# A nanobody interface on an integrase DNA-binding domain

The surface covered by the nanobody combines a group of strands rich in basic residues, an adjoining helical face with exposed hydrophobic side chains, and nearby loops. It belongs to an integrase DNA-binding domain-containing protein from Vibrionaceae. All structures and binding outcomes described here come from computational prediction, and none has been measured in an assay.

Target sequence: MSITDKQLRAIANSNSYDGPSELNDGEGLIAKISPKANITFQYRCRFNGANKRFRIGKYPTTTLKNARQIHKRMLELRKEGRNPEIALTGETEFVTLKDCVDY

Starting nanobody: QVKLQESGGGLVQPGESLTLSCAVSVRGFSHYAVGWYRQAPGKQREMVASIIGRDFTIYLDSVKGRFTVSRDNTKNTVKLQMNSLKPEDTAIYYCNANNLFDPDGDGYWGQGTQVTVSS

This is the structural model for those sequences.
């Protein structure tokens, strides 16, 4: 079920895209793909009863390898019971592990 | 409305050091991932170092241990300390900033600064 770099290169070499709007790499890491074949990596999770999407980066400036590194950091923050959005900025937060779950 | 200015490039000899600086004119600077990219003639642009949010950093394997990226949120600046420079580090170095909380937003690029390492 993992995304491959070959798959992303094929999409990025096109000027249009009519496939699934999201590809999943597991544990909430997704590649969102526009009809113009723009590819953006995001981390999708539930937080405080709401679905949240955190930007990771845009392919190819952000490679699949880089997106996975950033995603791993966001998962670590979630496992520590922290809000990845707030924790990355350095702001103070009070959250539990139950507040953010993967899809 | 986001403006990036790189500085600190130049000509140096192998083994010397340079510090690149990127000034980012943006509100909510702490919400940005800021990265250094480089492009040598005939090569694809590649990520060299990035600082995501407060203190999460990522490095290209070949510069790890030699380059250090850091940010100063009070001055809206990101610096790249480049030690033990090698001829293969010769490239135009670009600053890029991306808002962590705008999933559909575009990144912003600076104009680039030349780094040349020659024997």
């Amino acid at each position: 079920m993992s995304i491959t770099d070959k798959q992303l290169r094929a999409i990025a070499n096109s000027n249009s895209y009519d496939g699934p709007s999201e590809l999943n790499d597991g544990e909430g890491l997704i590649a969102k793909i526009s009809p113009k074949a723009n590819i953006t990596f995001q981390y999708r999770c539930r937080f405080n009863g709401a679905n949240k999407r955190f930007r990771i980066g845009k392919y190819p400036t952000t490679t699949l390898k880089n997106a996975r590194q950033i995603h791993k950091r966001m998962l670590e923050l979630r496992k520590e019971g922290r809000n990845p959005e707030i924790a990355l900025t350095g702001e103070t937060e009070f959250v539990t592990l139950k507040d953010c779950v993967d899809y | 409305q986001v403006k990036l200015q790189e500085s600190g490039g130049g000509l140096v000899q192998p083994g010397e050091s340079l510090t690149l600086s990127c000034a980012v004119s943006v509100r909510g600077f702490s919400h940005y991932a800021v990265g250094w990219y480089r492009q040598a003639p005939g090569k694809q642009r590649e990520m060299v170092a990035s600082i995501i949010g407060r203190d999460f950093t990522i490095y290209l394997d070949s510069v790890k241990g030699r380059f250090t990226v850091s940010r100063d949120n009070t001055k809206n600046t990101v610096k790249l300390q480049m030690n033990s420079l090698k001829p293969e580090d010769t490239a135009i170095y670009y600053c890029n900033a991306n808002n962590l909380f705008d999933p559909d937003g575009d990144g912003y690029w600076g104009q680039g600064t030349q780094v040349t390492v020659s024997s």

Residues are numbered sequentially along each chain, not by an antibody scheme. Each step makes one edit to the nanobody and is compared with the parent sequence, the best design up to that point.

## Along the target's strands and helical face

The first step, G105->N, alters a CDR3 glycine whose backbone hydrogen-bonds to the target's R55. All told, the variant is predicted to bind more weakly. The bond to R55 survives, while one from the nanobody's framework Y37 to the backbone of target T61 disappears. Asparagine may fit a loop shape that glycine adopts more easily, but the contacts do not establish this.

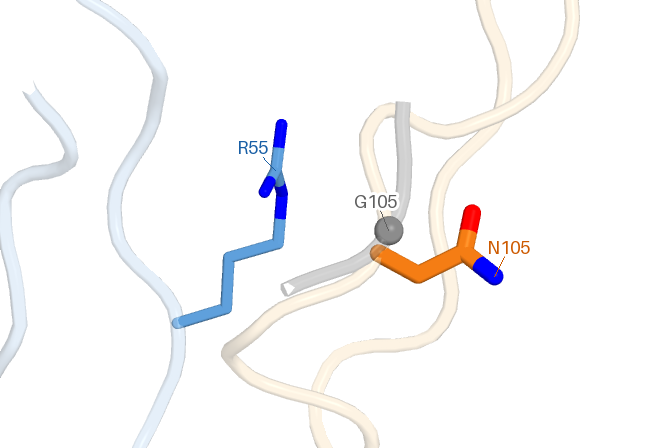
G105->N beside target R55, with the old side chain in gray, the new one in orange and target residues in blue. Each close-up shows one of several predicted models, with close polar atoms joined by dashes; the text goes by what most predictions agree on, which may be fewer bonds.

V34->L lengthens a CDR1 residue that has no stable contact with the target. The edit is expected to leave affinity about the same. Leucine makes no stable contact either, which probably explains the tolerance. Elsewhere the Y37 bond again goes, and CDR3 gains contacts with the target's Q42, R53 and F54.

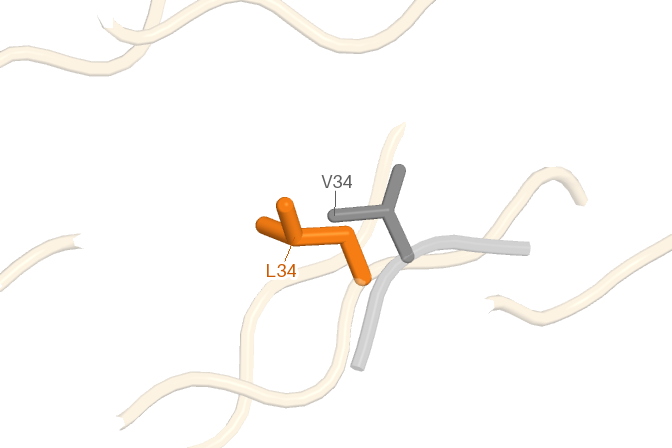
V34->L, with no target residue near enough to be drawn.

N98->A removes a CDR3 amide that hydrogen-bonds to and lies against the target's R55. Predicted binding holds steady relative to the parent sequence. Alanine still touches R55, and although the Y37 bond is lost, the nanobody's P103 and D104 gain hydrogen bonds to target Q42. The amide's bond therefore seems dispensable, or is compensated.

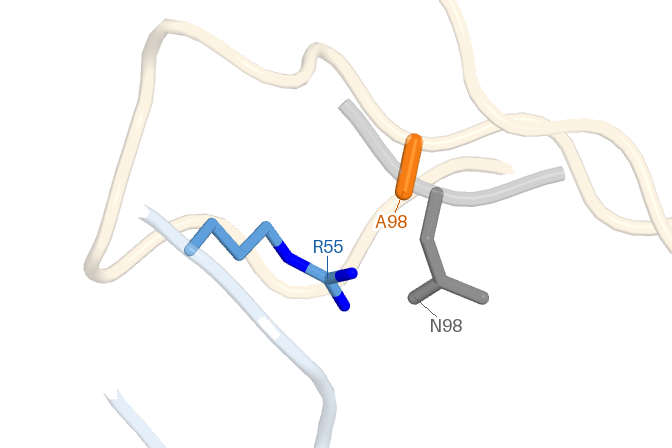
N98->A next to target R55.

In CDR2, I58->Q replaces an isoleucine resting on Q69 and I70 of a target helix. The edit is a predicted loss for binding. The variant yields no reliable bound arrangement, so its contacts cannot be described. Plausibly, a polar amide is a poor substitute for a branched hydrocarbon against I70.

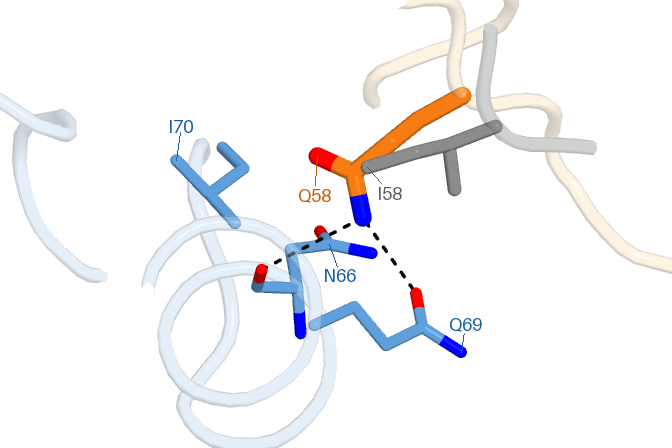
I58->Q with target N66, Q69 and I70.

D104->V takes the charge from a CDR3 residue that, in this parent sequence, only grazes the target's R55. In silico, the result looks like a draw. Valine merely brushes target K32 and R55, so one marginal contact appears to replace another. The nanobody's P103 again engages target Q42 and R53, while its Y37 loses the T61 bond and its F56 leaves target Q69.

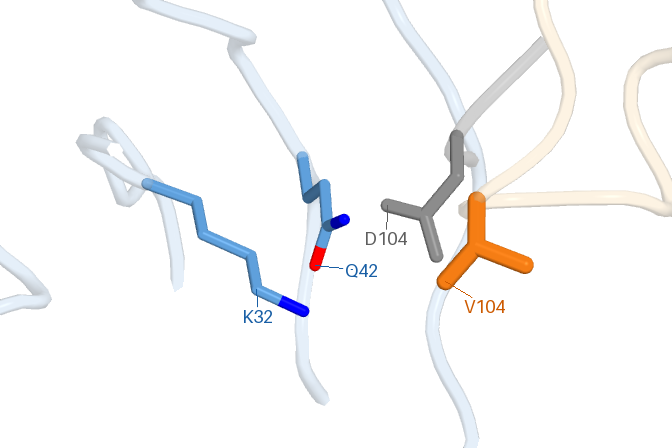
D104->V near target K32 and Q42.

## CDR1 and the base of CDR3

H31->R changes a CDR1 histidine that lies against the target's T89. The variant is predicted to bind more strongly and becomes the parent sequence. Arginine forms salt bridges with target E85 and E91, suggesting that a long, positively charged side chain suits this acidic patch. CDR3 also gains contacts with target Q42, R53 and F54, and the Y37 bond is lost. Those shifts accompany the neutral V34->L too, so the salt bridges are the likelier cause.

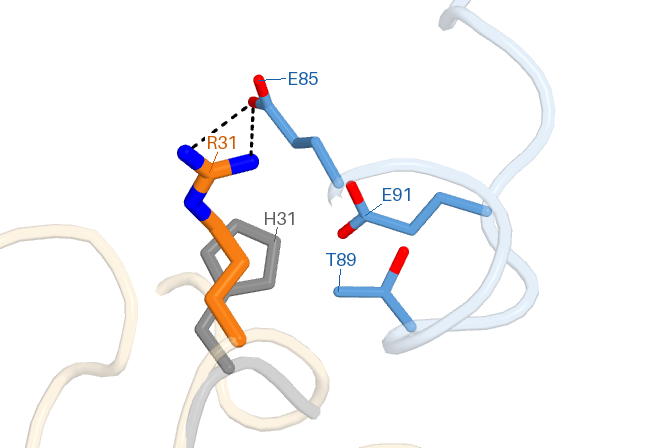
H31->R with target E85, T89 and E91.

N99->Y places an aromatic ring at a CDR3 position that scarcely reaches the target's R55. The edit compromises predicted affinity. Tyrosine is just as remote from R55, and an apparently unfavorable approach between the nanobody's R54 and the target's R82 even disappears. The contacts do not explain the decline.

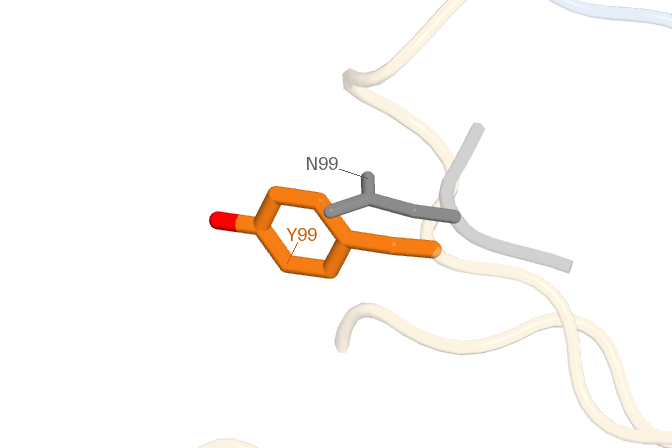
N99->Y, with no target residue within drawing range.

## The tip of CDR3

P103->E replaces a proline that now sits against the target's Q42 and R53 and hydrogen-bonds to Q42 through its backbone. Modelled binding deteriorates sharply. Despite the basic surroundings, glutamate only skims target K32, T40, Q42, R53 and R55, and the backbone bond is gone. The nanobody's S30 and R54 also lose contacts with target E91 and G90, respectively. Complementary charge apparently cannot replace proline's close fit.

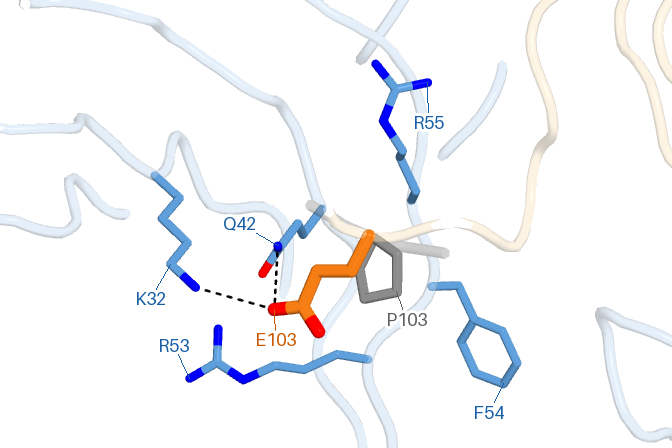
P103->E among target K32, Q42, R53, F54 and R55.

P103->Y exchanges the same proline, seated on target Q42 and R53, for a large aromatic residue. This is a large predicted loss for binding. Tyrosine keeps both contacts and the backbone bond, although the neighboring D104 loses its hydrogen bond to target Q42. With so much retained, the likely explanation is that proline's ring constrains the loop in a way other residues cannot.

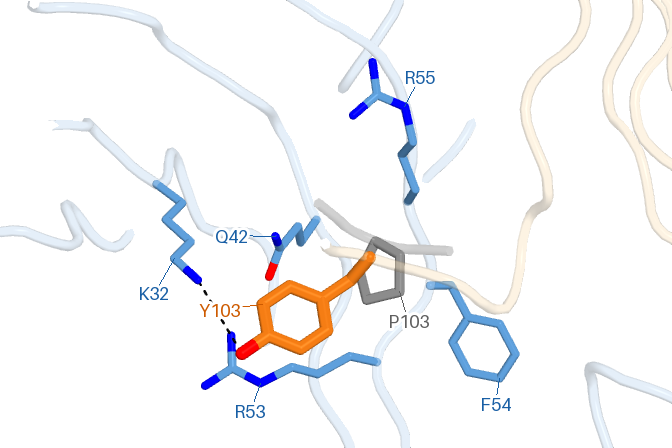
P103->Y among target K32, Q42, R53, F54 and R55.

F101->N alters a phenylalanine that touches the target's F54 on a strand and its E85 and T89 on a helix. In the model, this is a severe downgrade. Asparagine hydrogen-bonds to E85 but abandons F54 and T89, while CDR2 loses contacts with target N66 and G90. A new polar bond seems poor compensation for the lost hydrophobic surface.

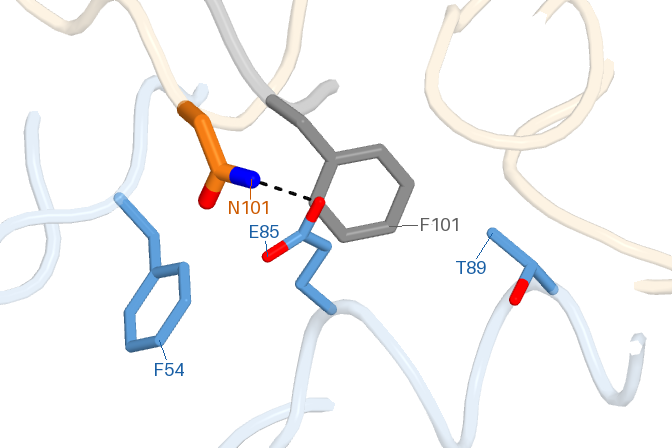
F101->N with target F54, E85 and T89.

D104->L revisits the aspartate, which in the current parent sequence forms a salt bridge with target K32 and a hydrogen bond with Q42. On balance, the variant is predicted to bind more weakly. Leucine can make neither interaction and only grazes Q42. The contrast with D104->V suggests that the charge matters once the loop has brought it within reach of partners, though the two replacements also differ in shape.

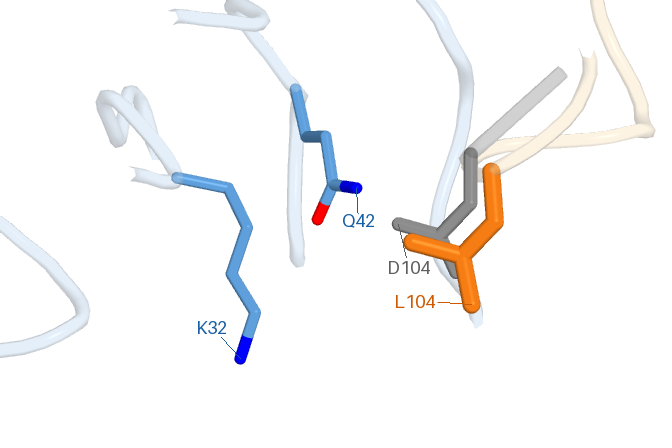
D104->L near target K32 and Q42.

F101->A strips away the ring that meets target F54, E85 and T89. The edit lowers computed affinity. Alanine holds no lasting contact, and a new one between the nanobody's framework M47 and target N66 does not make up the difference. Nonpolar bulk appears to be needed here. The decline is smaller than with asparagine, perhaps because a polar group is costly to bury.

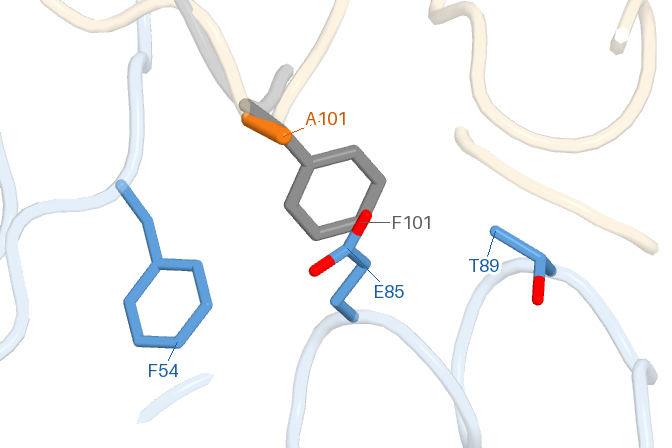
F101->A with target F54, E85 and T89.

## Across the strand and helix boundary

A33->R puts a long side chain on a CDR1 position that has no persistent target contact. Predicted binding improves greatly, and this variant, retaining R31, becomes the parent sequence. The new arginine hydrogen-bonds to the backbone of target I56 and to T62, and lies against I70. It probably fills unused space, offering its hydrocarbon stem to the helix and its tip to polar groups.

The surrounding interface adjusts as well. The nanobody's R45, M47 and I52 gain contacts with target T61, N66 and L88, respectively. Its R31 gives up the salt bridge to target E91, and its R54 loses a backbone bond to target L88 while moving clear of the like-charged R82.

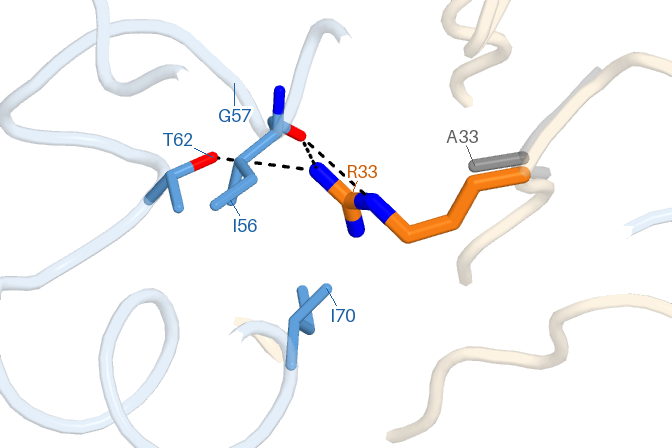
A33->R with target I56, G57, T62 and I70.

F101->L substitutes an aliphatic side chain for the ring, which now touches target L88 as well as F54, E85 and T89. The edit is binding-neutral in prediction and is not carried forward. Leucine keeps F54 and E85, while the nanobody's R31 takes up target T89 and regains E91. Alongside the asparagine and alanine results, this suggests that hydrophobic bulk matters more than aromaticity, at least in this parent sequence.

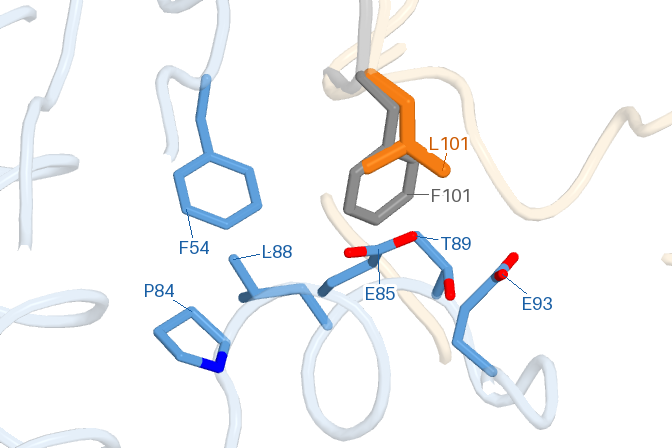
F101->L with target F54, P84, E85, L88, T89 and E93.

S30->T adds a methyl group to a CDR1 serine that hydrogen-bonds to the target's E91. Computationally, the two designs come out about even. Threonine trades that bond for contact with target T89, and the two interactions seem to be of similar value.

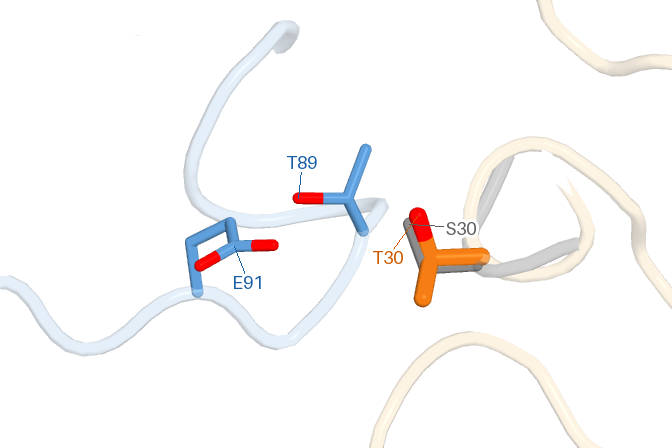
S30->T beside target T89 and E91.

P103->I tries a branched hydrophobic residue in place of the proline that holds target Q42 and R53. Overall, the variant is expected to bind far more weakly. Isoleucine lies against target R53, F54 and R55 but loses Q42. The nanobody's N98 and F101 also lose packing against target R55 and L88, respectively. Acidic, aromatic and aliphatic replacements all fare badly, consistent with a need for proline's backbone geometry.

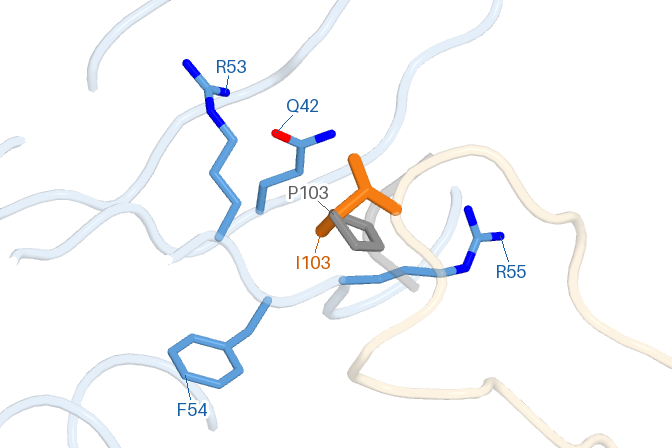
P103->I with target Q42, R53, F54 and R55.

I52->M changes a CDR2 residue in contact with the target's I70 and L88. The edit boosts predicted affinity and is carried forward. Methionine keeps I70 and exchanges L88 for R73 and M74, probably because its longer, unbranched chain can follow the helix surface. The gain comes despite lost hydrogen bonds from the nanobody's R33 to target T62 and from its G53 to the backbone of target L88.

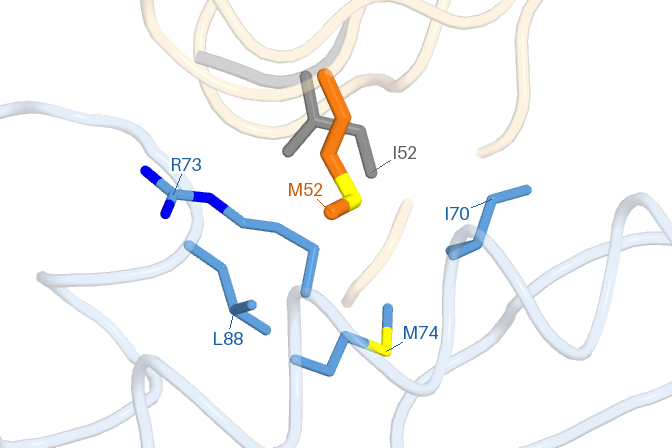
I52->M with target I70, R73, M74 and L88.

## The assembled interface

The best design carries H31->R/A33->R/I52->M. It is predicted to bind far better than the starting nanobody, and its interface is modelled with confidence.

Final nanobody: QVKLQESGGGLVQPGESLTLSCAVSVRGFSRYRVGWYRQAPGKQREMVASIMGRDFTIYLDSVKGRFTVSRDNTKNTVKLQMNSLKPEDTAIYYCNANNLFDPDGDGYWGQGTQVTVSS

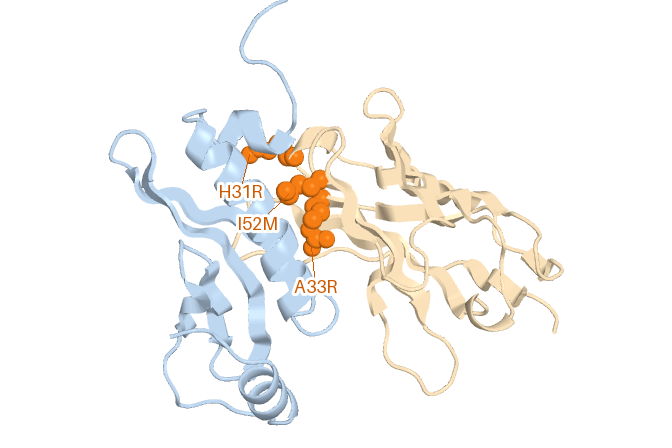
The final complex, with the target in pale blue, the nanobody in pale orange and the side chains that differ from the start as orange spheres.

On the target's helical face, the predictions favor nonpolar side chains: methionine at nanobody position 52 against I70, R73 and M74, and isoleucine at 58 against Q69 and I70. Arginine at 33, the largest single gain, links that face to the backbone of target I56. Arginine is also favored at 31, near the target's acidic patch, although its salt bridges are not among the final model's main contacts.

On the strands, the predictions favor phenylalanine or leucine at nanobody position 101 against target F54, proline at 103 against Q42 and R53, aspartate at 104 paired with K32 and R53, and glycine at 105 beside R55. Positions 30, 34 and 98 tolerate the modest changes tried. The edits to avoid are replacing P103, placing a polar amide at 58 or 101, shrinking 101 to alanine, removing the charge at 104 once it is paired, and adding bulk at 99 or 105.